One phenylalanine stood out at this site: exposed on a helix of the target, it was touched by three separate side chains of the starting binder, two aromatic and one histidine. The target was a YafQ family toxin from a Pseudomonas type II toxin-antitoxin system, and the binder was a nanobody, a single antibody domain. Every structure and every binding outcome described here was calculated from models; none has been measured.

Target sequence: MAIYRFSANNSDWCYVGDPYLTLTFVWEYLTLLKIQDTPQFIADFKAQLAAGEDPAPFIEVIQCLEKQLPLPIQHCDNPLAGTGRWCCRISHDWWMIYKADPVAGTITLEQTGSNQYLFE

Starting nanobody sequence: QVQLQESGGGLVAAGGSLRLSCAASGNVSWLNMTGWYRQAPGKERELVASITGRGITYYADSVKGRFTISRDNAKNTVYLAMASLKPEDTAVYYCAAAYNFRSDSPYLGEEQYHYWGQGTQVTVSS

In silico complex, binder last:
């Protein structure tokens, strides 16, 4: 799956996959992925809401992931090495870790929160 | 920011009817799930009914066929129409709202609801 990605080694960009698809090719990539959660993600998400975070950017990200659309550049998507897991930015200091499973056609929401909380 | 306000509770004779309202205010357009819970004195809070943004509903077995959940998106209000009320329906009724990540399922655990109302008392006299 080619989506916009951020590379720490490239100072001038989030990594850009193939954002341009033909209409026929778009049908193959617009199959909806099944969003799944975890107990850890549910707890993390509630903590972000309790801290006063605006959920609108999160909804935008989830809709893009579900539809297999490129994430807007402000949501910078980074692979976590060797795992099929990804980290993306929801808003200023709000990040999300998720796992994409292309065989199962699922997105599993694993964790979310501040940079400090997730990566210490 | 998001506030839920229940109304429509009160005292009613057995066999009677009430309609509860849950009015949502604030930044609520992103929420796609509403549930009605109730808690009788000395008992755990239980799910009574829920409704998704697409209108898919769930009812607890104890109220199925007697209660109807519905929504008015223009008013950001969810209703619980309660008919054939019994003394065992006596409880404080709470509405709760969330974003359900699984958009077509009416099932959420109680801990997954983000916002809760203050509750409205329903008393059914025998």
């Amino acid at each position: 799956m080619a989506i916009y990605r951020f590379s720490a080694n490239n100072s001038d960009w989030c990594y850009v996959g193939d954002p341009y698809l033909t209409l026929t090719f778009v049908w193959e990539y617009l199959t909806l992925l099944k969003i799944q959660d975890t107990p850890q993600f549910i707890a993390d998400f509630k903590a972000q809401l309790a801290a006063g975070e605006d959920p609108a950017p999160f909804i935008e990200v989830i809709q893009c992931l579900e539809k297999q659309l490129p994430l807007p550049i402000q949501h910078c998507d980074n692979p976590l090495a060797g795992t099929g897991r990804w980290c993306c930015r929801i808003s200023h200091d709000w990040w999300m870790i998720y796992k994409a499973d292309p065989v199962a056609g699922t997105i599993t929401l694993e964790q979310t929160g501040s940079n400090q909380y997730l990566f210490e | 920011q998001v506030q839920l306000q229940e109304s429509g509770g009160g005292l009613v004779a057995a066999g009677g009817s009430l309609r509860l309202s849950c009015a949502a205010s604030g930044n609520v357009s992103w929420l796609n799930m509403t549930g009605w819970y109730r808690q009788a004195p000395g008992k755990e809070r239980e799910l009574v009914a829920s409704i998704t943004g697409r209108g898919i509903t769930y009812y607890a077995d104890s109220v199925k066929g007697r209660f109807t959940i519905s929504r008015d998106n223009a008013k950001n209000t969810v209703y619980l129409a309660m008919a054939s009320l019994k003394p065992e329906d006596t409880a404080v009724y709470y509405c709760a709202a969330a974003y359900n990540f699984r958009s077509d399922s009416p099932y959420l655990g109680e801990e997954q609801y983000h916002y809760w109302g203050q509750g409205t008392q329903v008393t059914v006299s025998s």

Residues were numbered sequentially along each chain, not by an antibody scheme. The phenylalanine was the target's Phe45. The binder's Trp30, in the first binding loop (CDR1), covered it together with the target's Leu49, Pro55 and Ile59. The rest of the interface came from the third loop (CDR3). There, binder Phe101 lay among target Phe41, Phe45, Phe58 and Leu109 and also touched Asp37, while binder Arg102 formed a salt bridge with Asp37, an acid on a neighbouring strand. The site was thus a greasy helical surface with charged residues at its edge.

### Y99P with E111D

Both mutations fell in CDR3. In the parent sequence, here the starting nanobody, Tyr99 lay against the target's Phe58 and Ile59, and the backbone of Glu111 hydrogen-bonded to the target's Lys46. The complex formed by the target and the binder bearing Y99P and E111D was predicted to be looser than with the parent sequence, which was kept. Neither new residue could be placed reliably. Proline has no aromatic ring to set against Phe58, which may have contributed, but the two mutations were not separated.

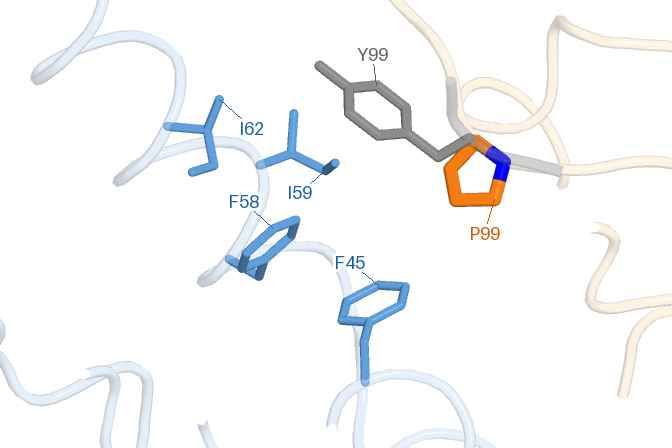
Y99P in orange over the old tyrosine in gray, laid onto the earlier design's pose, with target residues Phe45, Phe58, Ile59 and Ile62 in blue. These views use one predicted model apiece and draw its polar contacts as dashes; the text counts only contacts that most of the models share.

### Y99D with E111K

The same two positions were changed again, from the same parent contacts: Tyr99 on the target's Phe58 and Ile59, and the Glu111 backbone on Lys46. Under Y99D and E111K, affinity for the target was predicted to go down, and the parent sequence stayed in place. Again the model gave no dependable position for either residue. Aspartate would have put a charge beside greasy target residues, a likely handicap, though E111K may have shared the blame.

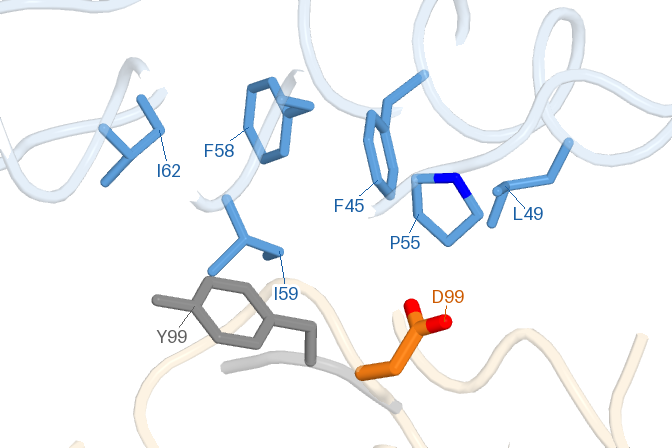
Y99D laid onto the earlier design's pose, with target residues Phe45, Leu49, Pro55, Phe58, Ile59 and Ile62.

### H114F

His114, near the end of CDR3, lay against the target's Phe45 and Leu49. With H114F in place, the binder was predicted to outperform the parent sequence by a wide margin, and it became the new parent. Phe114 kept both contacts and added the target's Lys46. Nearby, binder Phe101 gained Ile42 and let go of Asp37. The likely reason was that phenylalanine is more hydrophobic than histidine and so better matched to Phe45 and Leu49.

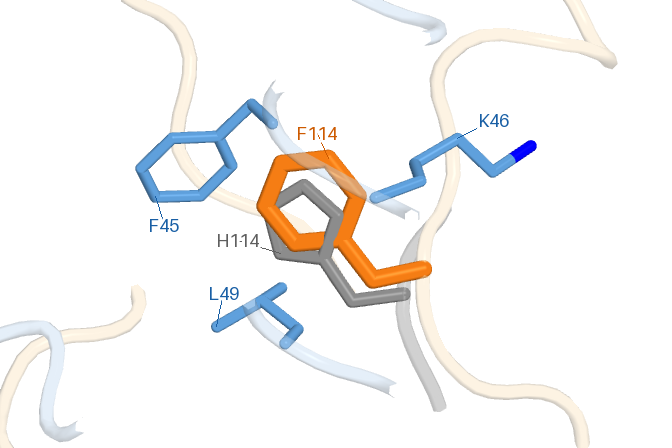
H114F, with target residues Phe45, Lys46 and Leu49.

### F101R

Phe101, in the middle of CDR3, was now surrounded by the target's Phe41, Ile42, Phe45, Phe58 and Leu109. Curator note: with F101R in place, the binder plausibly bound the target much worse, by prediction, and the parent sequence was retained. The arginine had no trustworthy placement. A charged side chain probably could not replace an aromatic one among so many hydrophobic neighbours.

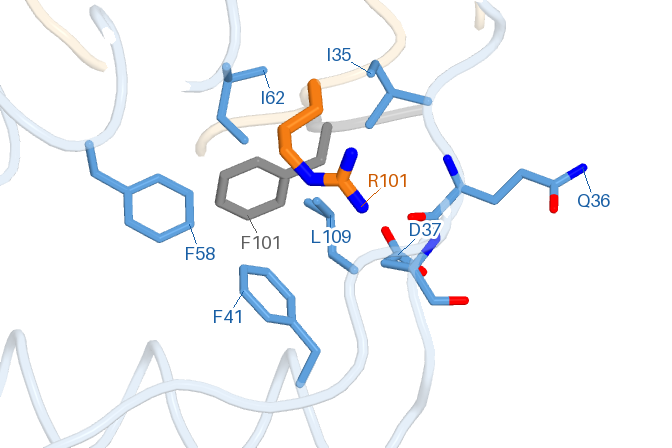
F101R laid onto the earlier design's pose, with target residues Ile35, Gln36, Asp37, Phe41, Phe58, Ile62 and Leu109.

### F101H

The same phenylalanine, with the same five target neighbours, was next changed to histidine. The complex formed by the target and the binder bearing F101H was predicted to be looser than with the parent sequence, so the mutation was not carried forward. His101 touched the target's Ile35, Phe58 and Ile62 and hydrogen-bonded to Asp37, but lost Phe41, Ile42, Phe45 and Leu109. Binder Arg102 also gave up its packing against Asp37 and came near Lys34, which has the same charge. Histidine keeps a ring but is more polar, and the new hydrogen bond apparently did not repay the lost hydrophobic contact.

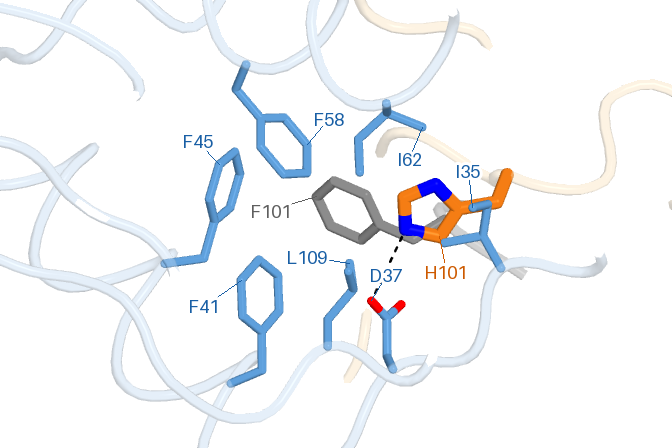
F101H, with target residues Ile35, Asp37, Phe41, Phe45, Phe58, Ile62 and Leu109.

### D104Y

Asp104, in CDR3, only grazed the target's Lys34. Under D104Y, affinity for the target was predicted to go down, and the parent sequence remained. Tyr104 made no lasting contact with the target. The mutation removed a negative charge from the neighbourhood of a lysine, which may explain part of the loss, although the original contact was slight.

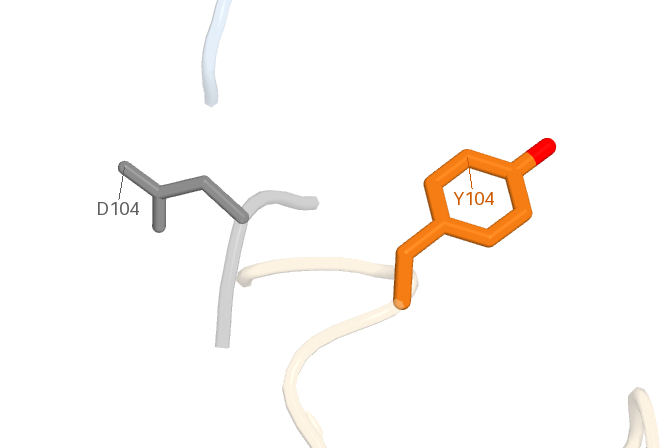
D104Y, with the old binder laid onto the new pose; no target residue is close enough to be drawn.

### V28P with Q112E

Val28, in CDR1, had no steady contact with the target. Gln112, in CDR3, lay against the target's Ile42. With V28P and Q112E in place, the binder was predicted to underperform the parent sequence, which was kept. Pro28 still made no contact. Glu112 stayed on Ile42 but sat near the like-charged Asp37, while binder Phe101 regained contact with Asp37 and Arg102 lost its packing there. Repulsion between the two acids was one possible cause; an effect of proline on the shape of CDR1 was another. This mutant could not tell them apart.

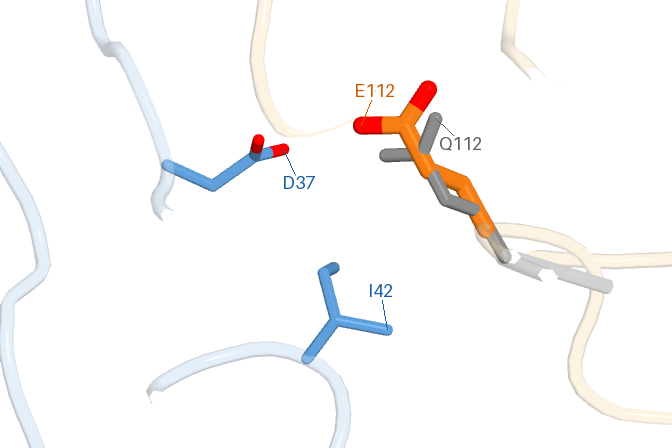
Q112E from the mutant that also carried V28P, with target residues Asp37 and Ile42.

### S103V

Ser103, in CDR3, lightly brushed the target's Leu33, Lys34, Ile35 and Glu66. Curator note: with S103V in place, the binder plausibly bound the target worse, by prediction, and the parent sequence stood. Val103 kept only a faint touch on Glu66, and binder Phe101 picked up Asp37. Valine's side chain cannot hydrogen-bond, probably a drawback beside a charged residue such as Glu66.

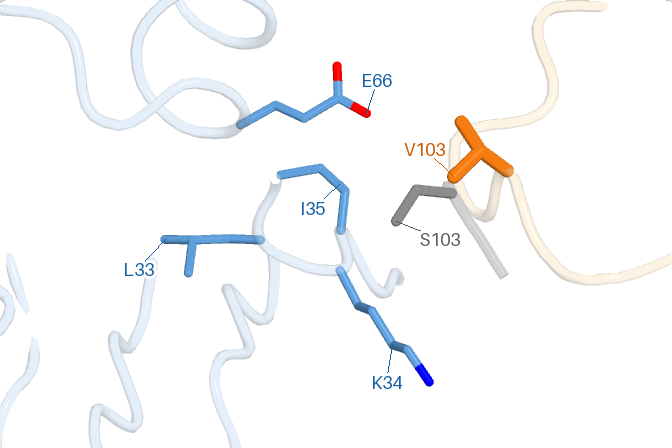
S103V, with target residues Leu33, Lys34, Ile35 and Glu66.

### D104E with E111W

Asp104 grazed the target's Lys34, and the backbone of Glu111 hydrogen-bonded to Lys46. The complex formed by the target and the binder bearing D104E and E111W was predicted to be much looser than with the parent sequence, and neither mutation was kept. Both residues lacked a reliable placement. D104E preserved the charge, so the far bulkier tryptophan was the more obvious suspect, but nothing here isolated it.

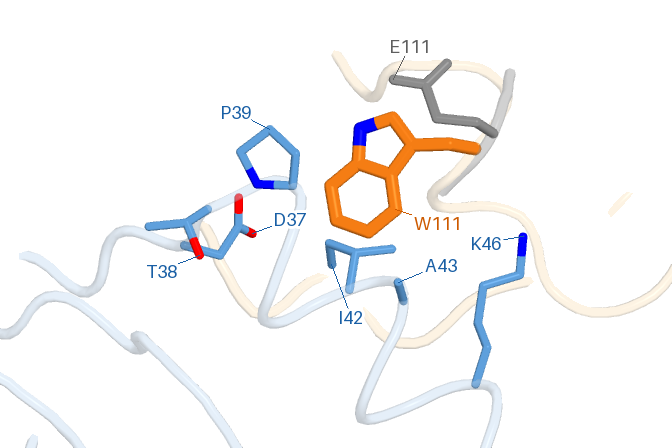
E111W laid onto the earlier design's pose, with target residues Asp37, Thr38, Pro39, Ile42, Ala43 and Lys46.

### D104E with Y113R

D104E returned, this time beside a change at Tyr113, a CDR3 residue that touched the target's Lys46 only lightly. Under D104E and Y113R, affinity for the target was predicted to go down sharply, leaving the parent sequence unchanged. Neither residue was confidently placed. Arginine would have brought a positive charge towards positively charged Lys46, a plausible fault, though D104E could not be excluded.

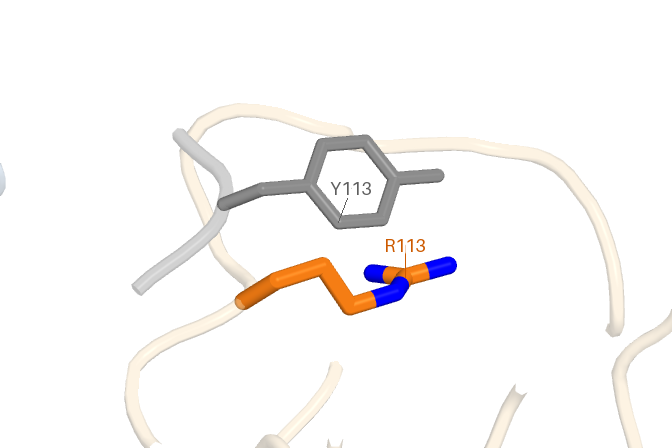
Y113R; no target residue is close enough to be drawn.

### F114E

Phe114, carried forward from H114F, lay against the target's Phe45, Lys46 and Leu49. With F114E in place, the binder was predicted to underperform the parent sequence by a wide margin, and the phenylalanine was kept. Glu114 had no dependable position. Its charge might have suited Lys46, but it was probably a poor partner for Phe45 and Leu49.

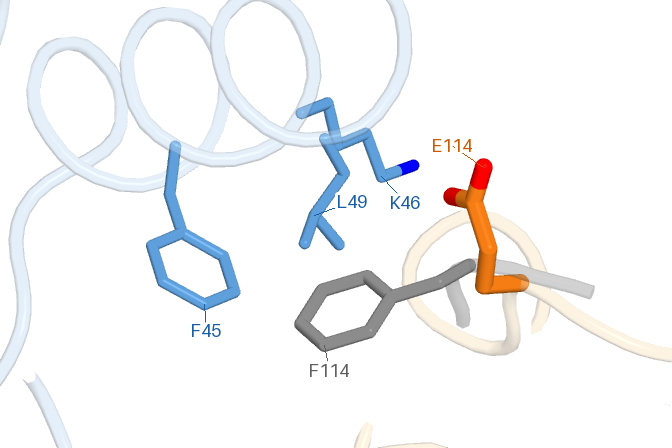
F114E, with target residues Phe45, Lys46 and Leu49.

### Y113I

Tyr113 was changed alone, from the same light touch on the target's Lys46. Curator note: with Y113I in place, the binder plausibly bound the target much worse, by prediction, and the parent sequence was retained. The backbone of Ile113 hydrogen-bonded to Lys46 and binder Phe101 gained Asp37, while binder Gln112 lost Ile42. These modest shifts did not account for so large a drop. The tyrosine ring may have mattered in a way that its target contacts did not show.

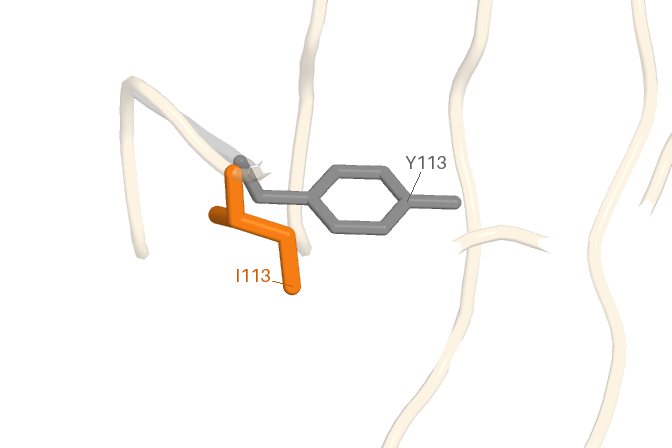
Y113I; no target residue is close enough to be drawn.

### Q112E

Gln112 lay against the target's Ile42, and its change to glutamate was now tried without V28P. The complex formed by the target and the binder bearing Q112E was predicted to be tighter than with the parent sequence, and the mutation was carried forward. Glu112 lost Ile42 and sat near the like-charged Asp37, so the contacts did not explain the gain. The comparison did suggest that V28P had been the harmful half of the earlier pair.

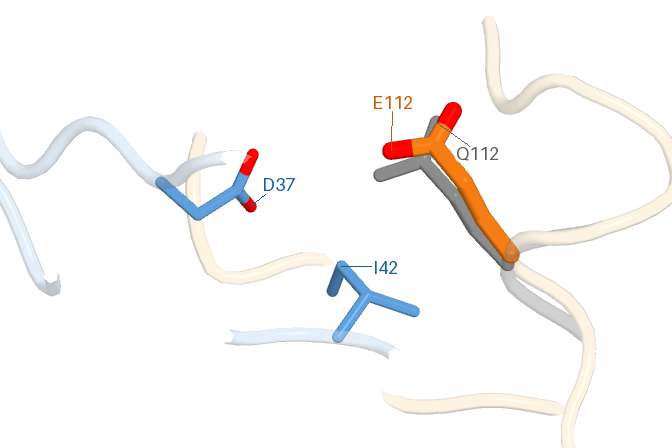
Q112E alone, with target residues Asp37 and Ile42.

### S103N with E111S

Ser103 now brushed only the target's Glu66, and the backbone of Glu111 hydrogen-bonded to Lys46. Under S103N and E111S, affinity for the target was predicted to go up, and both mutations entered the parent sequence. The Asn103 side chain hydrogen-bonded to the backbone of the target's Leu33 and Ile35 and to Glu66, and also lay against Lys34, Ile35 and Glu66. Ser111 kept the backbone bond to Lys46. Asparagine's polar amide suits such hydrogen bonding, a likely source of the gain, though the pair was tested together.

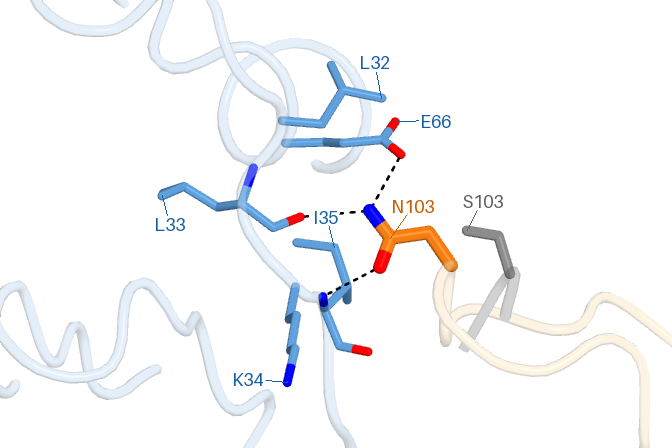
S103N, with target residues Leu32, Leu33, Lys34, Ile35 and Glu66.

### Y113S with F114Y

In the new parent, the backbone of Tyr113 hydrogen-bonded to the target's Lys46, and Phe114 lay on Phe45, Lys46 and Leu49. With Y113S and F114Y in place, the binder was predicted to underperform the parent sequence by a wide margin, and neither mutation was kept. Both positions held their contacts. Elsewhere, binder Arg102 left Gln36, and Asn103 lost its bond to the Leu33 backbone and its packing on Lys34. Loss of the ring at 113 and the added hydroxyl at 114 were both possible causes, and they were not separated.

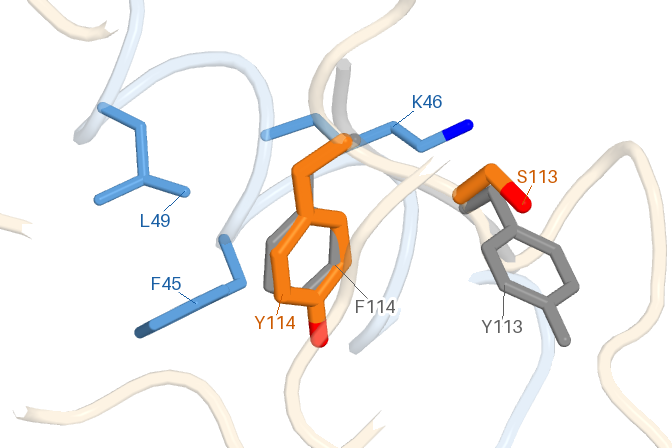
F114Y and Y113S, with target residues Phe45, Lys46 and Leu49.

### S105G with S111E

Ser105, in CDR3, had no steady target contact, and the backbone of Ser111 hydrogen-bonded to the target's Lys46. Curator note: with S105G and S111E in place, the binder plausibly bound the target about the same, by prediction, and the parent sequence was left as it was. Glu111 made the same backbone bond. Arg102 and Asn103 lost the same contacts as in the previous mutant, here without a predicted penalty, so those losses alone probably did not cause the earlier drop.

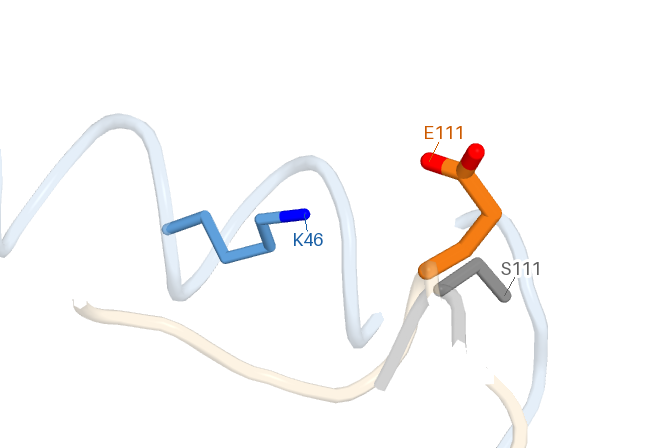
S111E, from the mutant that also carried S105G, with target residue Lys46.

### F114L

Phe114 was changed once more, from its contacts with the target's Phe45, Lys46 and Leu49. The complex formed by the target and the binder bearing F114L was predicted to be much looser than with the parent sequence, which was retained. Leu114 reached the same three residues. Binder Phe101 gained Asp37, but Arg102 lost its packing on Gln36 and Asp37, and Asn103 lost Lys34. Leucine is greasy but not aromatic, which suggested that the ring itself mattered here.

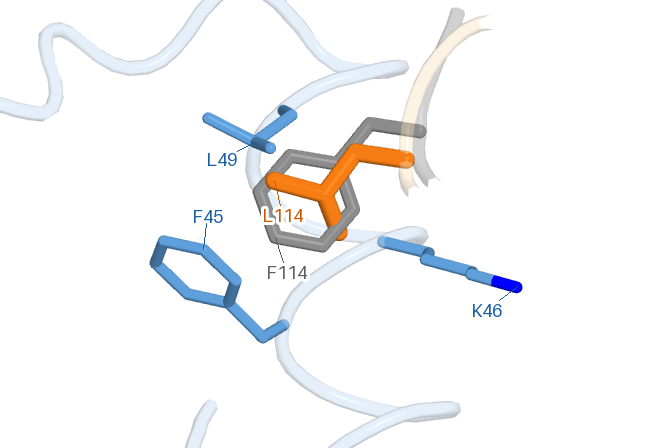
F114L, with target residues Phe45, Lys46 and Leu49.

### S105G

Ser105, without steady target contact, was changed on its own. Under S105G, affinity for the target was predicted to hold steady, and the parent sequence was not replaced. Gly105 made no contact either, and the same Arg102 and Asn103 contacts were lost as with S105G and S111E together. A residue facing away from the target probably had little to contribute directly.

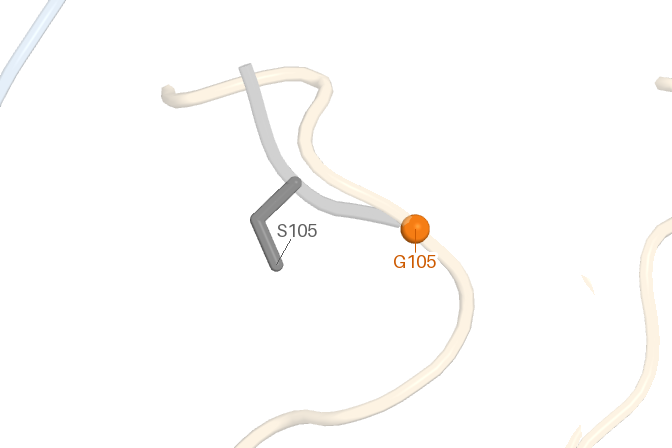
S105G; no target residue is close enough to be drawn.

### The resulting binder and what the site favoured

The best design overall carried S103N, E111S, Q112E and H114F, and was predicted to bind far better than the starting nanobody.

Final nanobody sequence: QVQLQESGGGLVAAGGSLRLSCAASGNVSWLNMTGWYRQAPGKERELVASITGRGITYYADSVKGRFTISRDNAKNTVYLAMASLKPEDTAVYYCAAAYNFRNDSPYLGESEYFYWGQGTQVTVSS

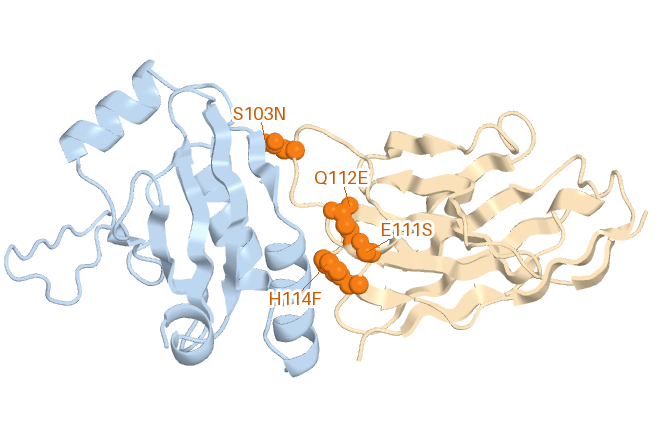
The whole final complex, with the target in pale blue, the binder in pale orange and the side chains that differ from the start as orange spheres.

The predictions favoured a binder that set aromatic side chains against the target's helical surface. Position 114 wanted phenylalanine: histidine was weaker, and leucine and glutamate were much worse. Tyrosine there was tried only alongside Y113S, so its own effect stayed open. Position 101 also wanted phenylalanine, with histidine a poor substitute and arginine a worse one. Trp30 held its place beside Phe45 throughout but was never varied.

At the edge of the site, polar groups were favoured. Arg102, also never varied, paired with the target's Asp37. Asparagine at 103 was the likely source of one gain, and valine there was unfavourable. Glutamate at 112 helped for reasons the contacts left unclear. Position 111 accepted serine or glutamate, consistent with a contact made through its backbone.

The predictions advised against replacing Tyr113, since isoleucine alone was costly and arginine and serine failed in pairs. They also gave reason to keep Tyr99, Asp104 and Val28, with less certainty for Tyr99, which was changed only alongside Glu111. Above all, they warned against placing charge among the target's phenylalanines and leucines.